# Fitting a minibinder to a C-methyltransferase domain

How does a small protein grip a surface that is both oily and charged? This site on a C-methyltransferase domain-containing protein mixes aromatic and aliphatic side chains with arginines and histidines. Covering the oily groups releases ordered water, but polar groups stripped of their water need new partners.

The target sequence: MKPSIYSTFGRNVRRAKAELSEFITDQIKNGKTVYVYGASTRGNTILQYCRLDHRLIKKATDANPEKWGLRTPGTEIPIVSKEEARRDNPDFFLVLPHHFLKEITREEEKYLESGGKFIVPLPRFQVLETN

The starting minibinder, 86 residues long: GVEEQLKKYGVKESHRKLVLDVGDYNVEKVKKLEENIVQVVFKHKKEDSFVVRIIDVETGEIETIELEDTLEIQFYLLLVLSYLNQ

Folding the sequences together gives this model.
Amino acid sequence: MKPSIYSTFGRNVRRAKAELSEFITDQIKNGKTVYVYGASTRGNTILQYCRLDHRLIKKATDANPEKWGLRTPGTEIPIVSKEEARRDNPDFFLVLPHHFLKEITREEEKYLESGGKFIVPLPRFQVLETN
Amino acid sequence: GVEEQLKKYGVKESHRKLVLDVGDYNVEKVKKLEENIVQVVFKHKKEDSFVVRIIDVETGEIETIELEDTLEIQFYLLLVLSYLNQ
């Protein structure tokens, strides 16, 4: 593998930030809802760098009950149960633990089949949905 | 130290001199990304700014990436990790 791939990632950092931030801001402006899926330490880097806070994203869900009632650091998004997040039925889940996308897709199959969509920020920005 | 780590990863003397002549920067981290690819992260001594050098120890190619702050370097490292874990 050549070193130039890793310098290309450097050039892509700011583009990735712009793509994610602009997409989410546009959806919020159009009355759509976006919730965070997975409130992890690495995911908080994504939220903070892209400036995605409680003014844009109203809830984050996480499987760990010890996190419910807390807020994401620096971005202050309230953390709730998966059951609450599913009941609210947001237009999008922003999937921060992208390494587990296959597992999360299986777990949230009903959400996707009902018209819900995933925003996946890494390794490349994409929006996932079923037909 | 840093020089011994670079030597262990196969970085040749000429490149170790380049890496260790850091001026206004400290070496923050050295990591082997792939068999032939070494990453060195430099943090500016006074400012919240970073330089990353990516060294191919077989060809001697070096790429340099300048990153503006802690959040940007953290996001960059997350991109690298995401790529490596595909």

Every structure and binding outcome here is a computed prediction, untested by experiment. All mutations are in the binder, and each mutant is built from and compared with the incumbent, the best design so far.

## Mutant 1: Thr22 and Phe76

Problem: We put threonine in place of Val22, a loop residue without steady target contact, and phenylalanine in place of Tyr76. This tyrosine, on the binder's third helix, lies against target Phe9, Gly10 and Val13 and hydrogen-bonds to the backbone of target Tyr6. What happens?

Solution: Predicted binding is about the same, so the incumbent stays. Phe76 keeps the packing without the hydrogen bond, suggesting that the hydroxyl is dispensable.

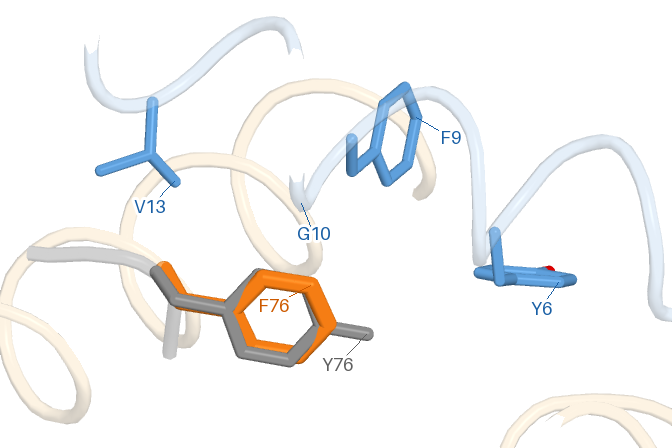
Phenylalanine (orange, new) in place of Tyr76 (gray, old), with target Tyr6, Phe9, Gly10 and Val13 (blue). Each close-up shows one of several predicted models, with close polar atoms joined by dashes; only those that persist from model to model count as bonds in the text.

## Mutant 2: Leu22

Problem: Does leucine in place of Val22, away from the interface, make a difference?

Solution: Predicted binding hardly moves, and the incumbent remains. Leu22 finds no lasting target contact either.

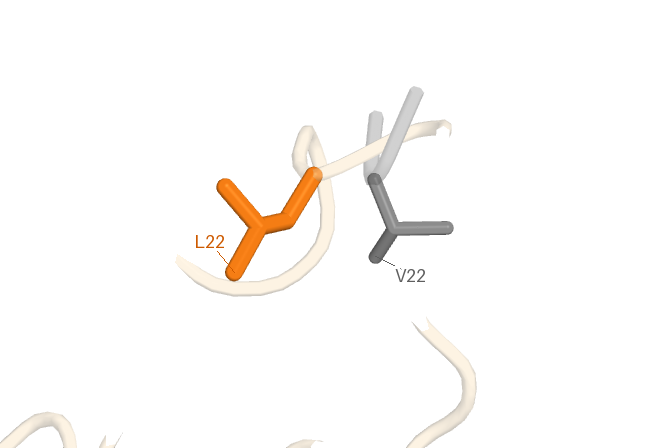
Leucine in place of Val22, with no target residue close enough to draw.

## Mutant 3: Arg76

Problem: What does arginine do in place of Tyr76, whose ring covers target Phe9, Gly10 and Val13?

Solution: The mutant is predicted to bind far worse and is discarded. No reliable complex emerges, plausibly because a flexible, charged chain suits this oily patch poorly.

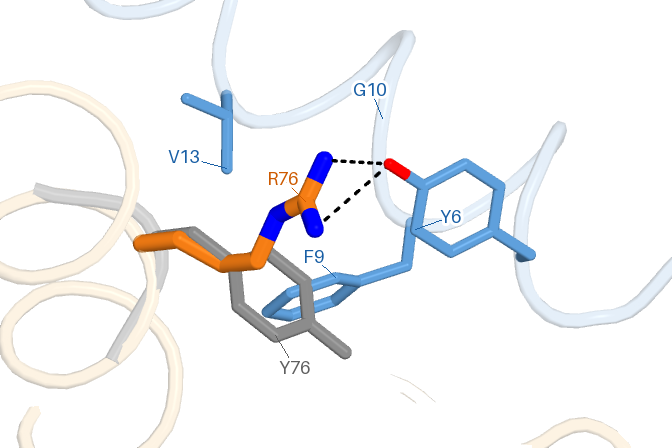
Arginine in place of Tyr76, with target Tyr6, Phe9, Gly10 and Val13.

## Mutant 4: Gln34 and Ile76

Problem: Glu34, on the first strand, touches target Met1 and hydrogen-bonds to target Tyr6. What follows from glutamine in place of Glu34, with isoleucine in place of Tyr76 over the oily patch?

Solution: Predicted binding is much worse, and both mutations are dropped. The binder's placement becomes uncertain. Branched isoleucine may be a poor substitute for a flat ring, but Gln34 could also contribute.

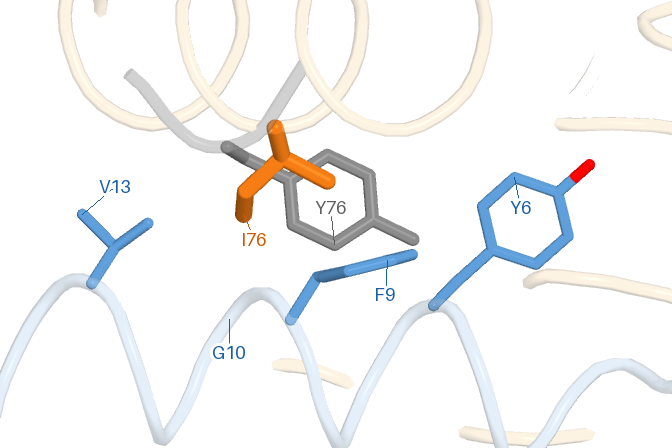
Isoleucine in place of Tyr76, with target Tyr6, Phe9, Gly10 and Val13.

## Mutant 5: Pro71

Problem: Leu71, early in the third helix, rests on target Gln48 and Tyr49. How does proline fare in place of Leu71?

Solution: It is predicted to bind far worse, with no dependable docking, and is rejected. Proline lacks leucine's reach and restricts the backbone, so it may disturb both contact and helix.

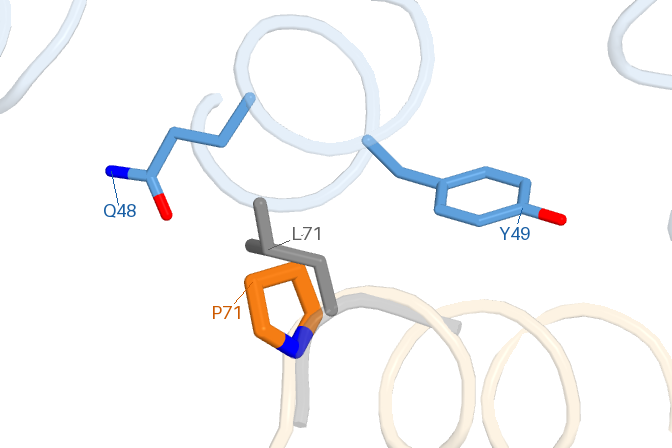
Proline in place of Leu71, with target Gln48 and Tyr49.

## Mutant 6: Gln67 and Ile84

Problem: Leu67, on the fourth strand, has no steady target contact, and Leu84, on the third helix, only grazes target Tyr6. What of glutamine in place of Leu67 and isoleucine in place of Leu84?

Solution: The pair is predicted to bind much worse and is set aside. No convincing complex forms. Target contacts do not explain this, though the binder's own packing might suffer.

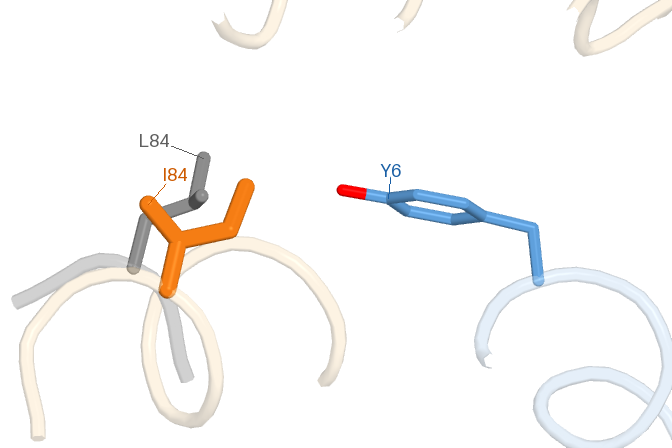
Isoleucine in place of Leu84, with target Tyr6.

## Mutant 7: Trp34 and Asp67

Problem: Consider tryptophan in place of Glu34, which meets target Met1 and Tyr6, and aspartate in place of Leu67, which has no regular target partner. What do you expect?

Solution: Predicted binding falls sharply, leaving no trustworthy arrangement, and the incumbent stands. Bulk at 34 or charge at 67 could be responsible.

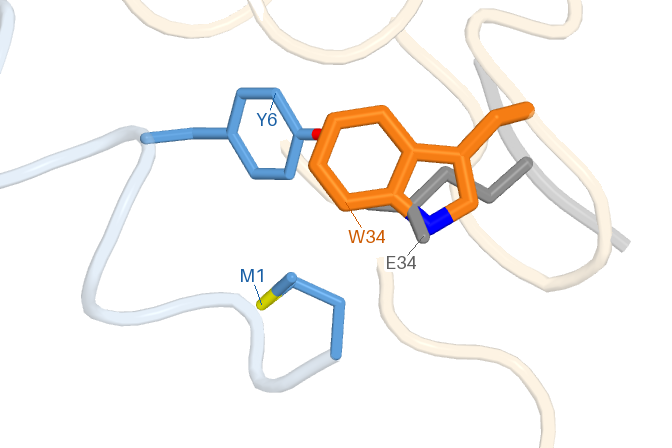
Tryptophan in place of Glu34, laid onto the earlier design's pose, with target Met1 and Tyr6.

## Mutant 8: Gln79

Problem: Leu79, on the third helix, nestles against target Val13 and Leu122. What comes of glutamine in place of Leu79?

Solution: This mutant is predicted to bind far better and becomes the incumbent. Gln79 lies along target Phe9 and Leu122. Elsewhere, binder Glu63 gains a salt bridge to target Arg11 and binder Ser82 reaches target Leu122, although some packing on target Val13 and Ala16 is lost. A longer chain with a polar tip may fit here better than a forked, oily one.

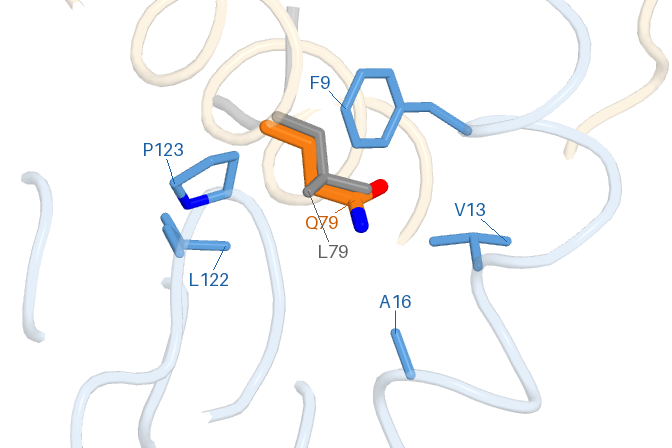
Glutamine in place of Leu79, with target Phe9, Val13, Ala16, Leu122 and Pro123.

## Mutant 9: Lys47 and Phe76

Problem: With Gln79 carried forward, take lysine in place of Glu47, a loop residue off the interface, and phenylalanine in place of Tyr76, which contacts target Tyr6, Phe9 and Gly10. Does anything change?

Solution: Predicted binding stays level, and neither mutation is kept. Lys47 remains clear of the target, while Phe76 preserves the ring's contact with Phe9 and Gly10.

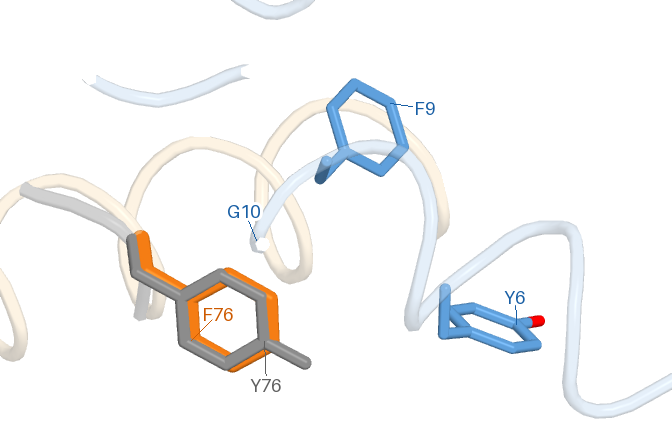
Phenylalanine in place of Tyr76, with target Tyr6, Phe9 and Gly10.

## Mutant 10: Asp68 and Trp78

Problem: Loop residue Glu68 leans on target Arg14 and forms a salt bridge with it, while helical Leu78 touches target Arg42 and Thr45. What about aspartate in place of Glu68 and tryptophan in place of Leu78?

Solution: The incumbent holds, since the mutant is predicted to bind far worse. Asp68 keeps the bridge but loses the packing. Trp78 meets target Arg42, Gly43, His98 and Leu122, while the binder's fourth strand loses contacts. The large ring may unseat the binder, though its effect is not isolated.

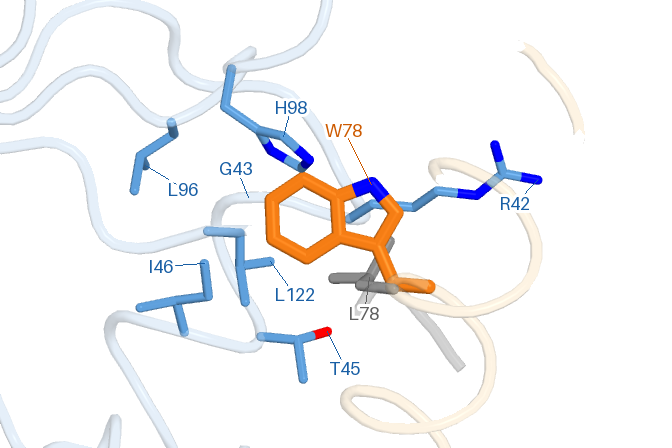
Tryptophan in place of Leu78, with target residues including Arg42, Gly43, His98 and Leu122.

## Mutant 11: Leu72 and Ile80

Problem: On the third helix, Glu72 touches target Val13, pairs with target Arg14 and hydrogen-bonds to target Tyr49, while Val80 touches target Tyr6. How do leucine in place of Glu72 and isoleucine in place of Val80 perform?

Solution: They are predicted to bind much worse and are abandoned. The binder shifts, Ile80 adds contact with target Phe9, and Leu72 meets target Val13, Arg14 and Lys17. Losing glutamate's salt bridge and hydrogen bond is a likely cost.

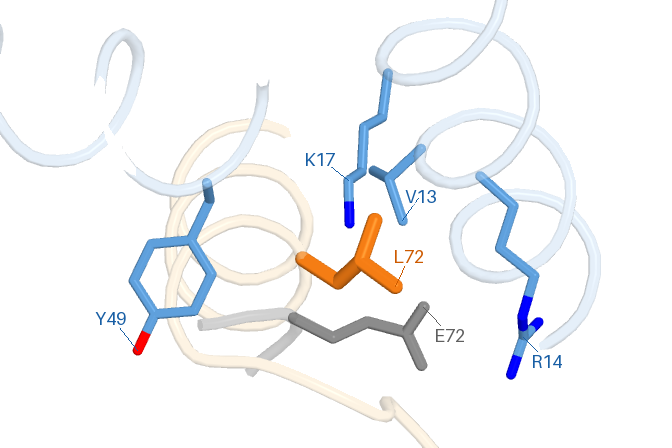
Leucine in place of Glu72, with target Val13, Arg14, Lys17 and Tyr49.

## Mutant 12: Leu76

Problem: What happens with leucine in place of Tyr76, the partner of target Tyr6, Phe9 and Gly10?

Solution: Binding is predicted to be far worse, so tyrosine stays. Of those partners, Leu76 keeps only Phe9. Glycine has no side chain and leaves a flat stretch of helix that a ring probably covers better. Being oily seems insufficient.

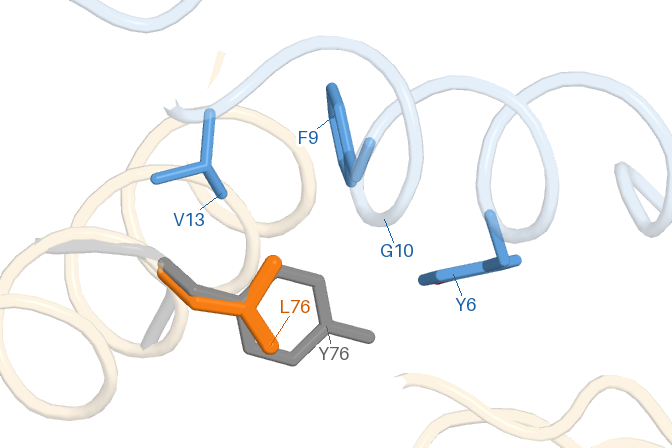
Leucine in place of Tyr76, with target Tyr6, Phe9, Gly10 and Val13.

## Mutant 13: Gln72 and Tyr82

Problem: Glu72 bonds to target Arg14 and Tyr49. Ser82, late in the same helix, hydrogen-bonds to target His98 and touches target Leu122 and Pro123. What results from glutamine in place of Glu72 and tyrosine in place of Ser82?

Solution: Much worse binding is predicted, and the incumbent continues. Gln72 loses the salt bridge and hydrogen bond. Tyr82 reaches target His99 but gives up Pro123 and the bond to His98. Lost charge, added bulk or both may be at fault.

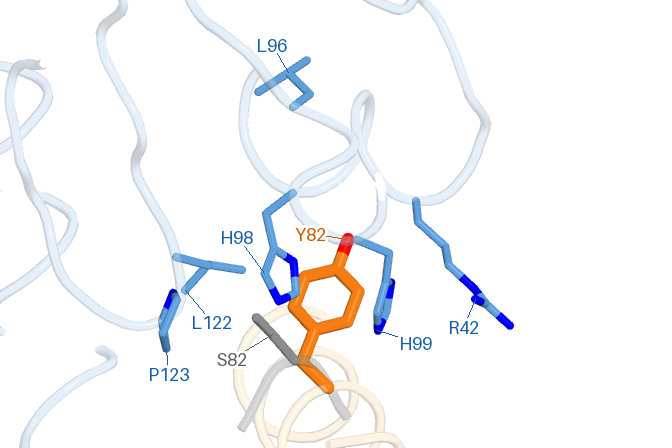
Tyrosine in place of Ser82, with target residues including His98, His99, Leu122 and Pro123.

## Mutant 14: Leu37 and Asp78

Problem: Ile37, on the second strand, contacts target Pro3 and Tyr6, and Leu78 contacts target Arg42 and Thr45. Where do leucine in place of Ile37 and aspartate in place of Leu78 lead?

Solution: This mutant is predicted to bind far worse and goes no further. Asp78 forms a salt bridge with Arg42, but leucine's packing disappears, Leu37 loses Pro3, and the binder moves. A new charge pair evidently need not offset other losses.

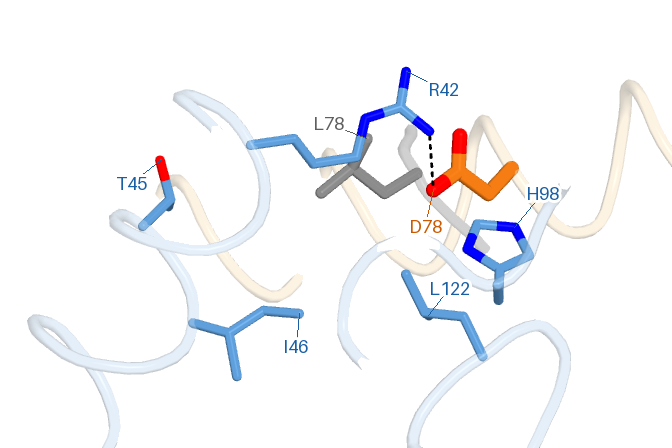
Aspartate in place of Leu78, with target residues including Arg42, Thr45 and Ile46.

## Mutant 15: Asp68 and Leu76

Problem: Combine aspartate in place of Glu68, beside target Arg14, with leucine in place of Tyr76, over target Phe9 and Gly10. What is the result?

Solution: Predicted binding is much worse, and the pair is discarded. Asp68 retains its salt bridge, and Leu76 touches target Phe9 and Val13 but misses Gly10. Leu76 alone produces a large predicted loss, so this says little about Asp68.

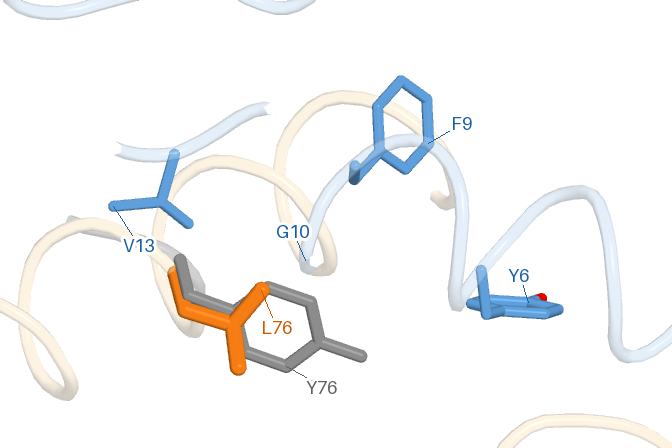
Leucine in place of Tyr76, with target Tyr6, Phe9, Gly10 and Val13.

## Mutant 16: Phe76

Problem: What does phenylalanine in place of Tyr76 do by itself, beside target Tyr6, Phe9 and Gly10?

Solution: The mutant is predicted to bind about as well, and tyrosine is retained. The backbone hydrogen bond goes while the packing survives, which points to the ring as the important part.

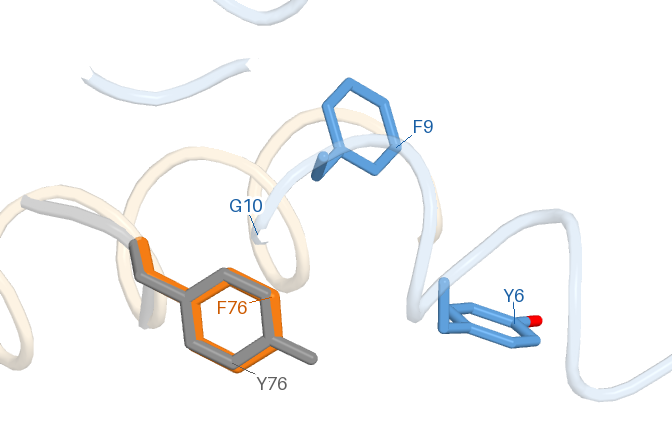
Phenylalanine in place of Tyr76, with target Tyr6, Phe9 and Gly10.

## Mutant 17: Asp26 and Asp81

Problem: Asn26, on the first strand, has no steady target contact, and Leu81, on the third helix, just brushes target Arg42. What follows from aspartate in place of Asn26 and aspartate in place of Leu81?

Solution: The mutant is predicted to bind better, and both mutations enter the new incumbent. Asp81 forms a salt bridge with Arg42 and a hydrogen bond to target His99. The binder's strands also trade some packing on target Pro3 for contacts with target Met1 and Ser4. Asp81 probably helps by adding polar partners where little packing is sacrificed, but Asp26, though off the interface, cannot be excluded.

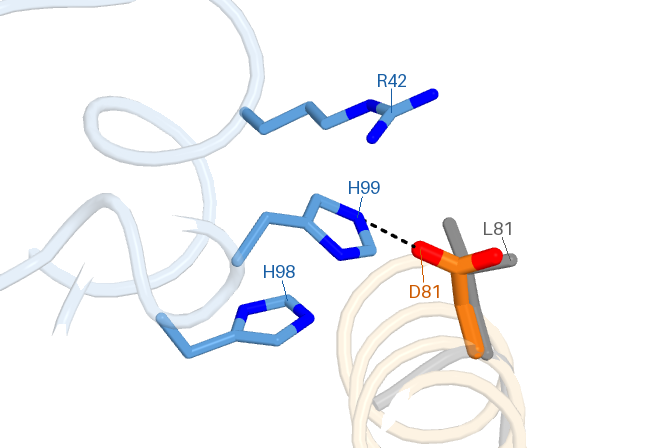
Aspartate in place of Leu81, with target Arg42, His98 and His99.

## Mutant 18: Lys79

Problem: Gln79 touches target Phe9 and Leu122 and now hydrogen-bonds to the backbone of target Pro123. How does lysine do in place of Gln79?

Solution: Predicted binding is essentially unchanged, so glutamine remains. Lys79 reproduces these contacts, suggesting that a long chain ending in a hydrogen-bond donor suffices.

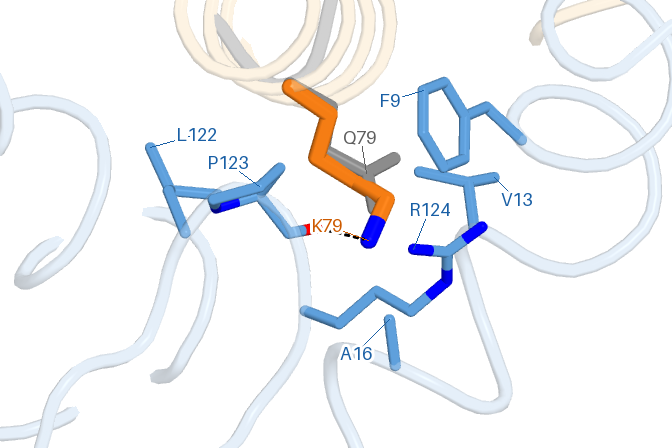
Lysine in place of Gln79, with target residues including Phe9, Leu122 and Pro123.

## Mutant 19: Ala67 and Tyr75

Problem: Leu67 now skims target Gly10 and Val13. Phe75, on the third helix, sits among target Val13, Ala16, Ile46, Tyr49 and Leu122. What about alanine in place of Leu67 and tyrosine in place of Phe75?

Solution: The mutant is predicted to bind far worse and is rejected. Ala67 makes no steady target contact, and Tyr75 loses Ala16. A hydroxyl may be unwelcome in this oily pocket, or the binder may need leucine's bulk at 67.

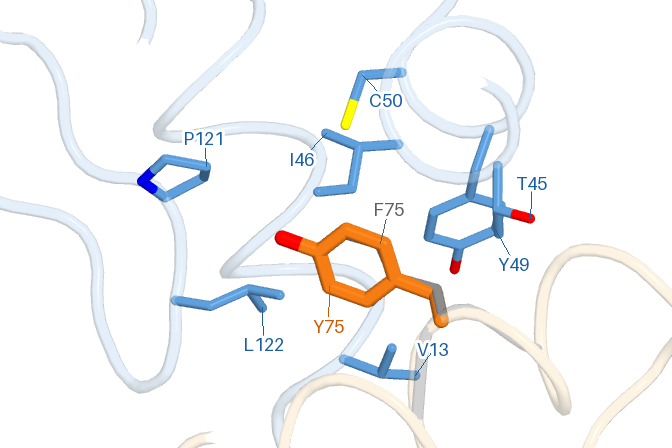
Tyrosine in place of Phe75, with target residues including Val13, Ile46, Tyr49 and Leu122.

## The resulting design

The best design is mutant 17, carrying Asp26, Gln79 and Asp81. It is predicted to bind far better than the starting design, with a confidently modelled interface.

Its sequence: GVEEQLKKYGVKESHRKLVLDVGDYDVEKVKKLEENIVQVVFKHKKEDSFVVRIIDVETGEIETIELEDTLEIQFYLLQVDSYLNQ

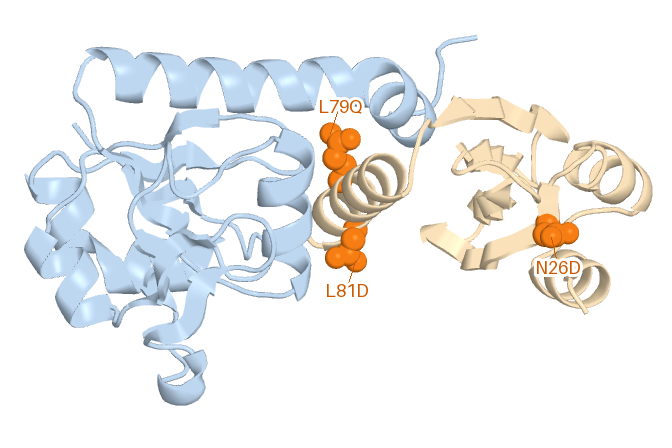
The whole final complex, with the target pale blue, the binder pale orange, and side chains that differ from the start as orange spheres.

## What this target wants

The predictions favor a helix with a nonpolar center and well-placed polar groups around it. Binder position 76 needs an aromatic ring, tyrosine or phenylalanine, over target Phe9 and Gly10. Binder Phe75 fills the neighboring pocket, flanked by Leu71 and Leu78, while binder Leu33, Ile37, Ile54, Val80 and Tyr83 surround target Tyr6. Position 79 does best with a long, polar-tipped chain, glutamine or lysine.

Acidic side chains suit the rim: binder Glu68 and Glu72 face target Arg14, and binder Asp81 faces target Arg42 and His99. Surface hydrophobicity alone is therefore a poor guide.

The predictions argue against arginine or leucine at 76 and proline at 71. Less certainly, because these mutations come in pairs, they discourage removing the charge at 72, placing large rings at 78 or 82, putting aspartate at 78, adding a hydroxyl at 75, and replacing Glu34 or Leu67.